The starting design is a nanobody modelled against a Cupin 2 conserved barrel domain protein from Odoribacter. Every structure here is a prediction, and every binding outcome is inferred from those structures, not measured.

Target sequence: MKPENIFAQIAEAGEEEQFDLLFKSPNCRIDRIVSSGHSSPKGFWYDQENDEFILLIQGEATLEFEDRKVTLKKGDYLHIPKNCKHRLDSTSIEPVCVWLCVFDIE

Starting nanobody: EVQLVESGGGLVQPGRSLTLSCAASGFSSSIKFVGWYRQAPGKQRELVAAIYLIGTGYADSVKGRFTISRDNAKNSIYLQMNSLRPEDTALYYCAAGRTRYSKRLYWGQGTQVTVSS

Predicted complex (target, then binder):
């Protein structure tokens, strides 16, 4: 086993988010996500049947929920309950956002 | 190569339902986004429903009325449209890509949905 680094192989100035599966088990999925200026289309909302834990390792971002916006900075984490509608309102470009996302898989 | 072919469009009365189908072929494991877009005359194409990773998303304008689903065994993506309104009239496109913000999406040719009395 070799240690890996969550900051490794981040593409510069990409137009697409990066998604990397870091770990998967029957009950858990962990992804790294790298965002740079990406946001959900206006009026477009996501939800999911799985609880999600997000940790913003680098950058600054705003998430929108039906009744409020939440700004996250480096080191902030948040639990998004299953079936809780949300959208990505903004993500920083300099520096890019690096996320750790953990999904509870039933 | 990735190919997407839509079907199921037509003329329907307001309040009725319609199911769109998208036959997909040539998908690689890197395709993580599938969605339905629509374009009304004189308007920009808009994303109305999507499947991304383990979740789904819907535009506010169709929330509670449209449902996207995927049948991997049949390589098909569906859009169930209930309680149709005249403002749902548009050319509907199936799309796929690596991410939801992908600049390069694969597109079908579109299927027309017209809702009028």
């Amino acid at each position: 086993m070799k240690p890996e680094n969550i900051f490794a192989q981040i593409a510069e100035a990409g137009e697409e988010e990066q998604f990397d599966l870091l770990f998967k088990s029957p009950n858990c999925r962990i992804d790294r996500i790298v965002s740079s200026g990406h946001s959900s289309p206006k009026g477009f909302w996501y939800d999911q049947e799985n609880d999600e834990f997000i940790l913003l390792i680098q950058g600054e971002a705003t998430l929108e929920f039906e009744d409020r916006k939440v700004t996250l900075k480096k080191g902030d984490y948040l639990h998004i309950p299953k079936n809780c509608k949300h959208r990505l309102d903004s993500t920083s470009i300099e520096p890019v956002c690096v996320w750790l996302c953990v999904f509870d898989i039933e | 190569e990735v190919q997407l072919v839509e079907s199921g469009g037509g003329l329907v009365q307001p309040g009725r339902s319609l199911t769109l189908s998208c036959a997909a072929s040539g998908f690689s494991s890197s395709i993580k986004f599938v969605g339905w877009y629509r374009q009304a005359p004189g308007k920009q194409r808009e994303l109305v429903a999507a499947i991304y990773l383990i979740g789904t998303g819907y535009a506010d304008s169709v929330k509670g009325r449209f449902t996207i689903s995927r049948d991997n065994a049949k390589n098909s993506i569906y859009l169930q449209m209930n309680s149709l309104r005249p403002e749902d009239t548009a050319l509907y496109y199936c799309a796929a890509g690596r991410t939801r913000y992908s600049k390069r999406l694969y597109w079908g040719q579109g299927t027309q949905v017209t809702v009028s009395s």

Numbering runs sequentially along each chain, not by an antibody scheme. The nanobody lies along a target strand, its T56, Y58 and D60 making backbone hydrogen bonds with target D47, W45 and G43. In CDR2, Y52 and L53 rest on target F19, while I54 meets target N50 and F103. In CDR3, R100 forms a salt bridge with target E17, and Y101 lies across target E17, H38, S39 and S40. Each mutant is made from, and compared with, the best design so far, called the incumbent.

## Mutant 1: G55M

The CDR2 change G55M is predicted to boost binding. Glycine only grazes target D47 and Q48, whereas methionine settles against target Y46 and Q48, and the neighbouring I54 now reaches Q48 too. A flexible, nonpolar side chain probably covers surface that glycine leaves bare. This mutant becomes the incumbent.

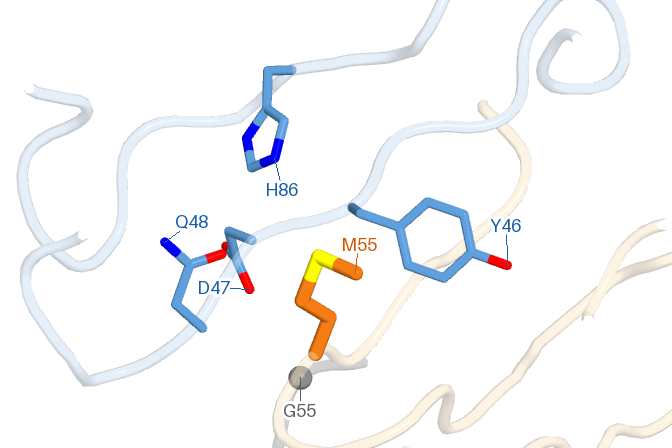
G55M is shown with the old residue in gray, the new one in orange, and target Y46, D47, Q48 and H86 in blue. Here and below, any dashes link polar atoms that lie close in one sampled model; the text counts only contacts that most of the models share.

## Mutant 2: A50I, Y52P, Y58F, T99A

With A50I, Y52P, Y58F and T99A, the nanobody is predicted to bind far more weakly. No reliable pose emerges, so only the old contacts offer clues. Isoleucine may crowd target F44 where alanine fits, and proline removes the Y52 hydrogen bond to target E17 while possibly distorting CDR2. No single change can be blamed.

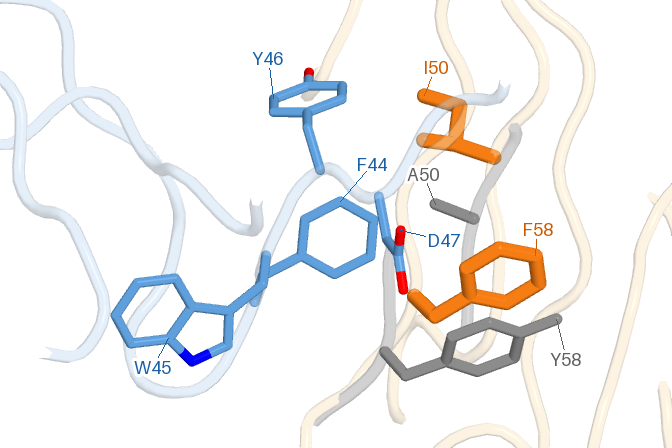
Y58F and A50I appear beside target F44, W45, Y46 and D47.

## Mutant 3: R104Y

R104Y, in CDR3, is predicted to diminish binding. Both side chains merely brush target E16, so local contacts do not explain the result. Farther away, I54 and M55 trade target Q48 for target R29 and F103 respectively, and R100 leaves target Y46. The incumbent stays.

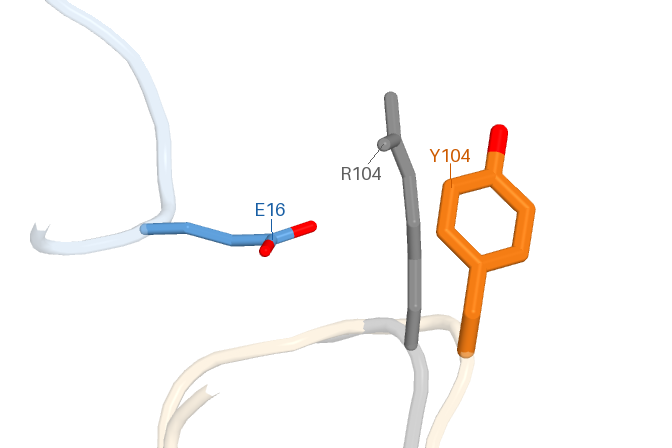
R104Y is shown with target E16.

## Mutant 4: L53W, G57V, Y58M, Y101Q

Combining L53W, G57V, Y58M and Y101Q gives a mutant predicted to bind more weakly. W53 adds a hydrogen bond to target D31, and V57 presses against target F44, W45 and Y46. However, the pose shifts, D60 loses its backbone bond to target G43, and Q101 gives up the tyrosine's broad contacts. Those losses may outweigh the gains.

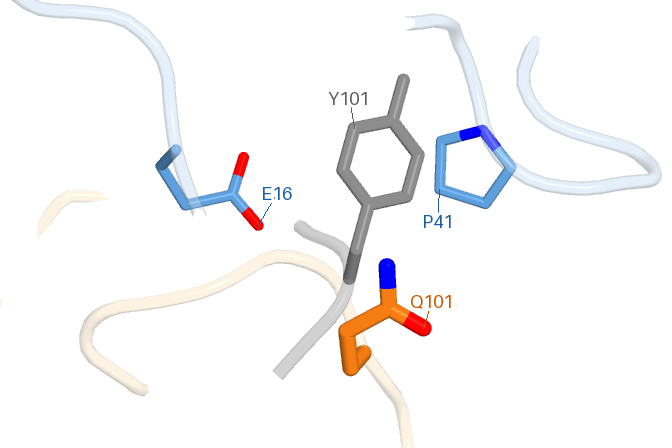
Y101Q is drawn near target E16 and P41, with the old binder superimposed on the new pose.

## Mutant 5: A50I, L53G, T56F, Y101T

Together, A50I, L53G, T56F and Y101T are predicted to diminish binding sharply. I50 extends to target Y46 and F56 keeps the backbone bond to target D47, but G53 lets go of target F19, and T101 only skims target E15 to E17. Uncovering two patches at once is a plausible cause, though bulk at position 50 may contribute.

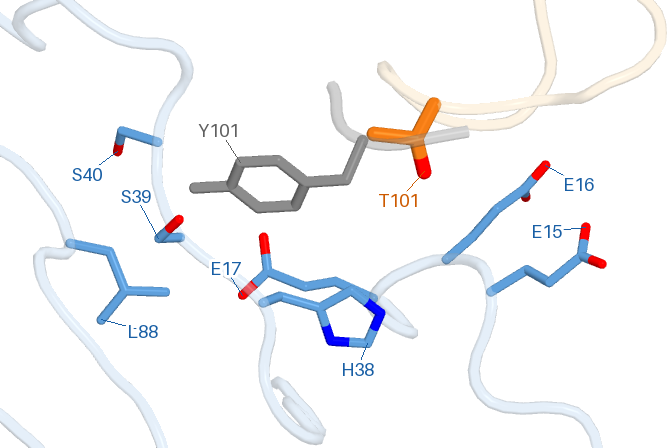
Y101T is shown among target E15 to E17, H38 to S40, and L88.

## Mutant 6: Y101E, R104Y

The CDR3 pair Y101E and R104Y is predicted to diminish binding. Of the tyrosine's partners, target E17, H38, S39, S40 and L88, E101 retains only H38. Y104 gains a hydrogen bond to target E15 and leans on target E16, apparently without making up the difference. The incumbent still carries G55M alone.

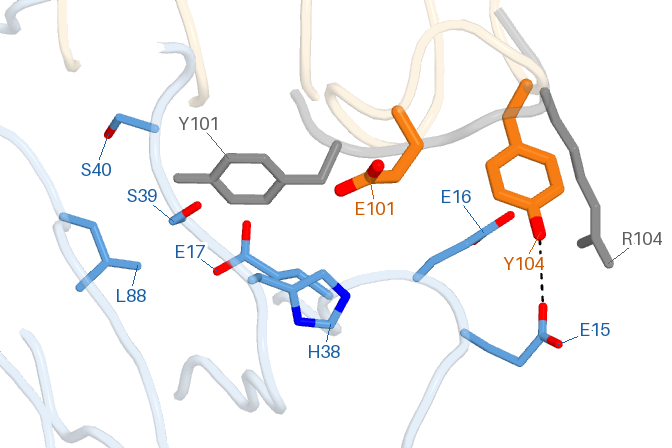
Y101E and R104Y appear with target E15 to E17, H38 to S40, and L88.

## Mutant 7: Y52L, Y101E

A mutant carrying Y52L and Y101E is predicted to bind more tightly. Position 52 exchanges a hydrogen bond to target E17 for contact with target F19 and Y46, aromatic rings that suit a nonpolar leucine. E101 hydrogen-bonds to target H38, although it sits near the like charge of target E16, which T99 and R104 now touch. Since Y101E also occurs in mutant 6, its value may depend on its neighbours. Both changes enter the incumbent.

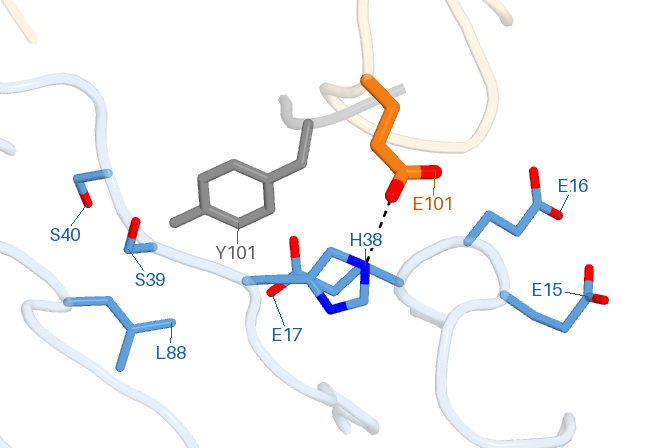
Target E15 to E17, H38 to S40, and L88 are drawn around Y101E.

## Mutant 8: K32T, Y58W

K32T in CDR1 and Y58W in CDR2 are jointly predicted to diminish binding. T32 still touches target F19, while W58 keeps the backbone bond and adds contact with target W45, Y46, D47 and K85. The contacts leave the decline unexplained, and show that touching more of the target need not improve a prediction.

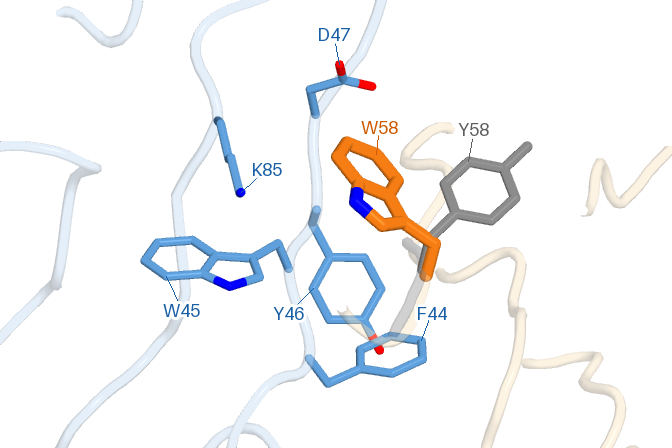
Y58W is shown with target F44 to D47 and K85.

## Mutant 9: Y58T

With Y58T alone, the nanobody is predicted to bind more weakly. The backbone bond to target W45 survives, and E101 even escapes its closeness to target E16, so no lost attraction is evident. The tyrosine ring may help support this stretch of CDR2.

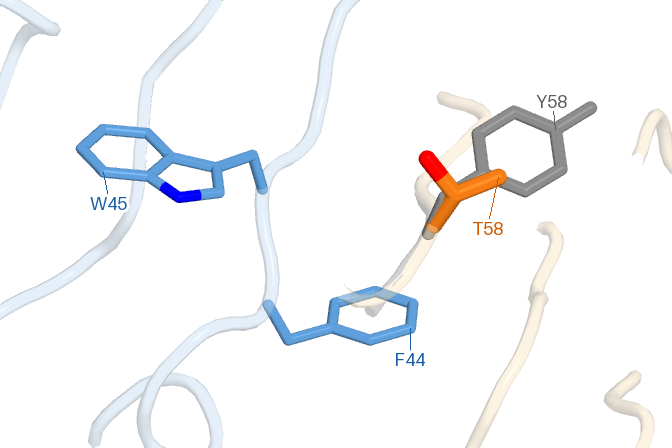
Y58T appears beside target F44 and W45.

## Mutant 10: T56I, R98V, E101Y, R104Y

The set T56I, R98V, E101Y and R104Y is predicted to diminish binding greatly. In the incumbent, R98 and R104 both form salt bridges with target E16, and both bridges disappear. I56 keeps only the backbone bond to target D47, and Y101 touches target H38 without hydrogen-bonding to it. Stripping positive charge from beside an acidic loop is probably part of the cost.

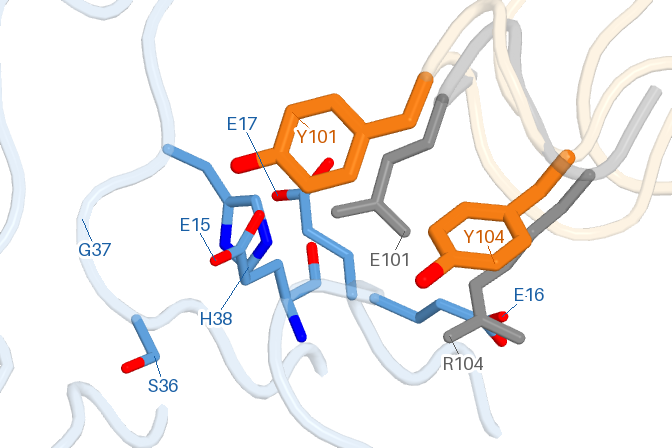
E101Y and R104Y are drawn with target E15 to E17 and S36 to H38.

## Mutant 11: L53I, I54V, S102P, R104Y

The changes L53I, I54V, S102P and R104Y are predicted to boost binding. I53 keeps target F19 and D31 and adds target R29 and F103, while the shorter V54 holds F103 but leaves target N50. Y104 rests on target E16 without the arginine's salt bridge. P102 makes no lasting contact, but may stiffen CDR3, where T99 and E101 now hydrogen-bond to the backbone of target E17. The credit belongs to the group, and all four pass into the incumbent.

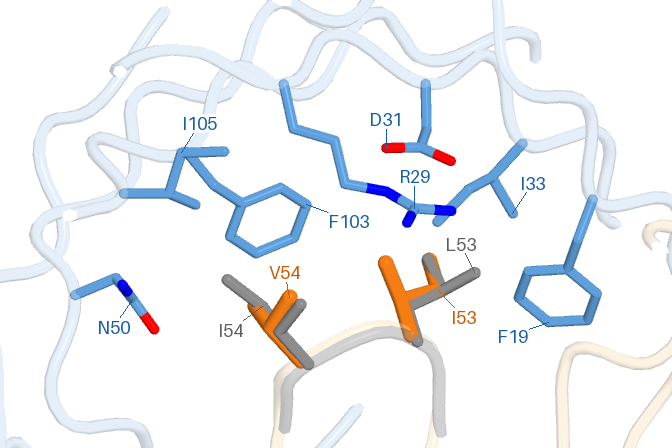
L53I and I54V are shown with target residues including F19, R29, D31, N50 and F103.

## Mutant 12: K32D, A50L, L52Y, G57Q

After K32D, A50L, L52Y and G57Q, the design is predicted to bind much more weakly. It cannot be placed on the target with confidence. Three changes enlarge residues facing target F19 or F44 to Y46, so crowding is a reasonable guess, but the charge reversal at binder position 32 could also matter.

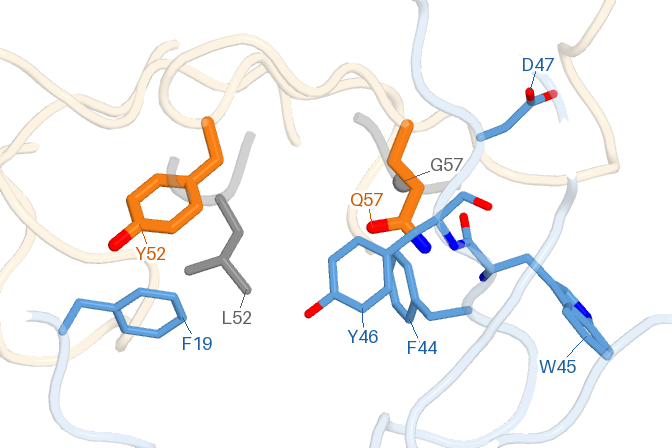
G57Q and L52Y appear with target F19 and F44 to D47.

## Mutant 13: A59I, E101A

Pairing A59I with E101A is predicted to diminish binding. Position 59 hardly engages target G43 and F44 with either side chain. Alanine at 101, however, loses the hydrogen bonds to target H38 and the E17 backbone, and T99 loses its bond to that backbone too. This broken polar network is the likelier cause.

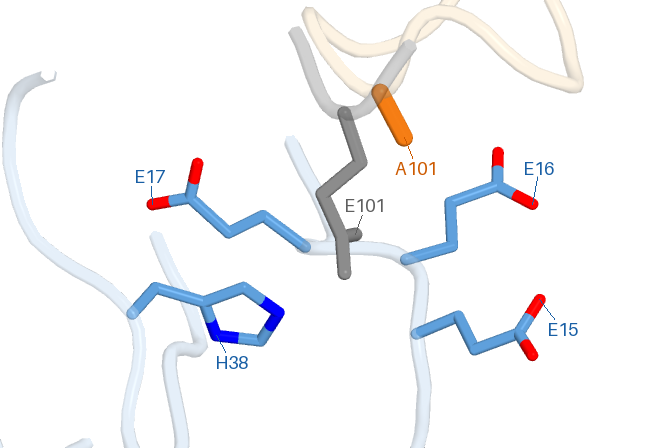
E101A is shown beside target E15 to E17 and H38.

## Mutant 14: T99S

T99S is predicted to leave binding about the same. Serine stays against target F19 and hydrogen-bonds to target E16 instead of the E17 backbone. Both side chains carry a hydroxyl, so one bond seems to replace the other. The incumbent keeps threonine.

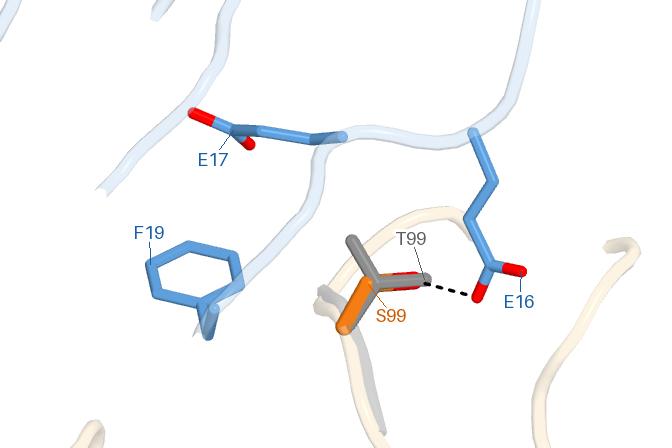
T99S is drawn with target E16, E17 and F19.

## Mutant 15: A50L, Y58S

The mutant with A50L and Y58S is predicted to bind far more weakly. S58 preserves the backbone bond to target W45. L50 reaches beyond target F44 to Y46, while L52 loses that ring, I53 loses target F103, and T99 loses its bond to target E17. Leucine may displace its neighbours, though mutant 9 suggests that removing Y58 carries its own cost.

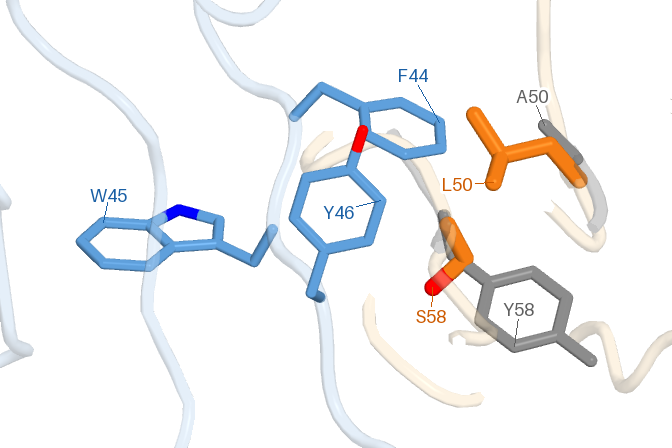
Y58S and A50L appear alongside target F44, W45 and Y46.

## Mutant 16: G57F

On its own, G57F is predicted to diminish binding severely. Glycine lies lightly against target F44, W45 and Y46, and with phenylalanine there is no trustworthy pose. Because binder residues 56 and 58 both pair with the target backbone, there is probably no room for a ring between them.

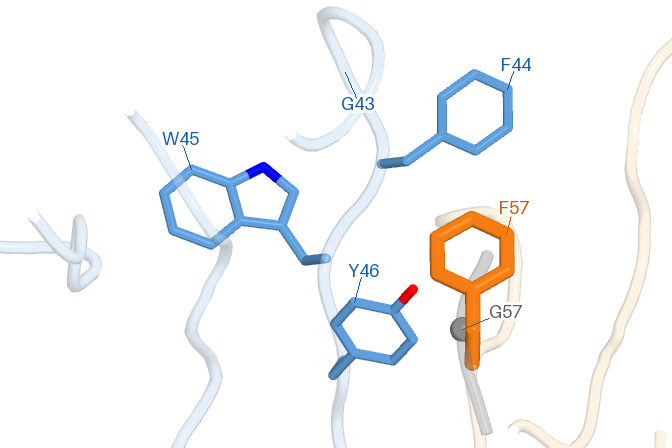
G57F is shown with target G43 to Y46.

## Mutant 17: S28D, I53L, T99S, Y104G

Introducing S28D, I53L, T99S and Y104G yields a design predicted to bind more weakly. Position 28 stays off the interface, L53 gives up target R29 and F103, and G104 scarcely reaches target E16. S99 still touches target F19, but E101 loses its hydrogen bonds and sits near the like charge of target E17. The cost is probably spread over CDR2 and CDR3, and the incumbent stands.

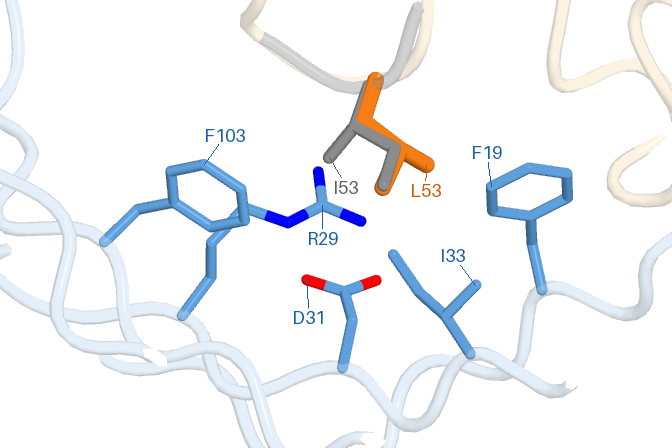
I53L is drawn among target F19, R29, D31, I33 and F103.

## The resulting design

The best design overall is mutant 11, predicted to bind far more tightly than the start. It carries Y52L, L53I, I54V, G55M, Y101E, S102P and R104Y.

Final sequence: EVQLVESGGGLVQPGRSLTLSCAASGFSSSIKFVGWYRQAPGKQRELVAAILIVMTGYADSVKGRFTISRDNAKNSIYLQMNSLRPEDTALYYCAAGRTREPKYLYWGQGTQVTVSS

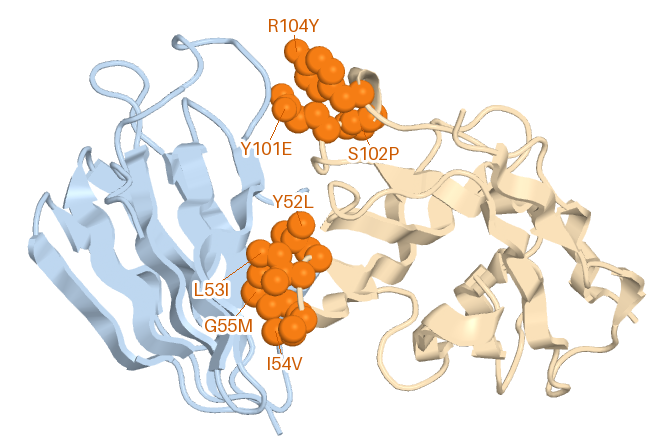
The whole final complex shows the target in pale blue, the binder in pale orange, and side chains that differ from the start as orange spheres.

The predictions favor a binder whose backbone pairs with target G43, W45 and D47 through positions 60, 58 and 56, with tyrosine kept at 58. Beside this pairing, they favor medium-sized nonpolar side chains: L52, I53, V54 and M55 together cover target F19, Y46 and F103.

Against the target's acidic E15 to E17 loop, the favored chemistry is polar. Binder R98 and R100 supply salt bridges, position 99 accepts threonine or serine, and E101 links target H38 to the E17 backbone. The choices at 101 and 104 appear to depend on their surroundings, since E101 and Y104 each occur in both higher- and lower-ranked mutants.

The predictions most clearly disfavor a bulky residue at binder position 57. With less certainty, because these changes come in groups, they also argue against enlarging A50, removing the side chain at 53, or giving up CDR3's salt bridges and hydrogen bonds.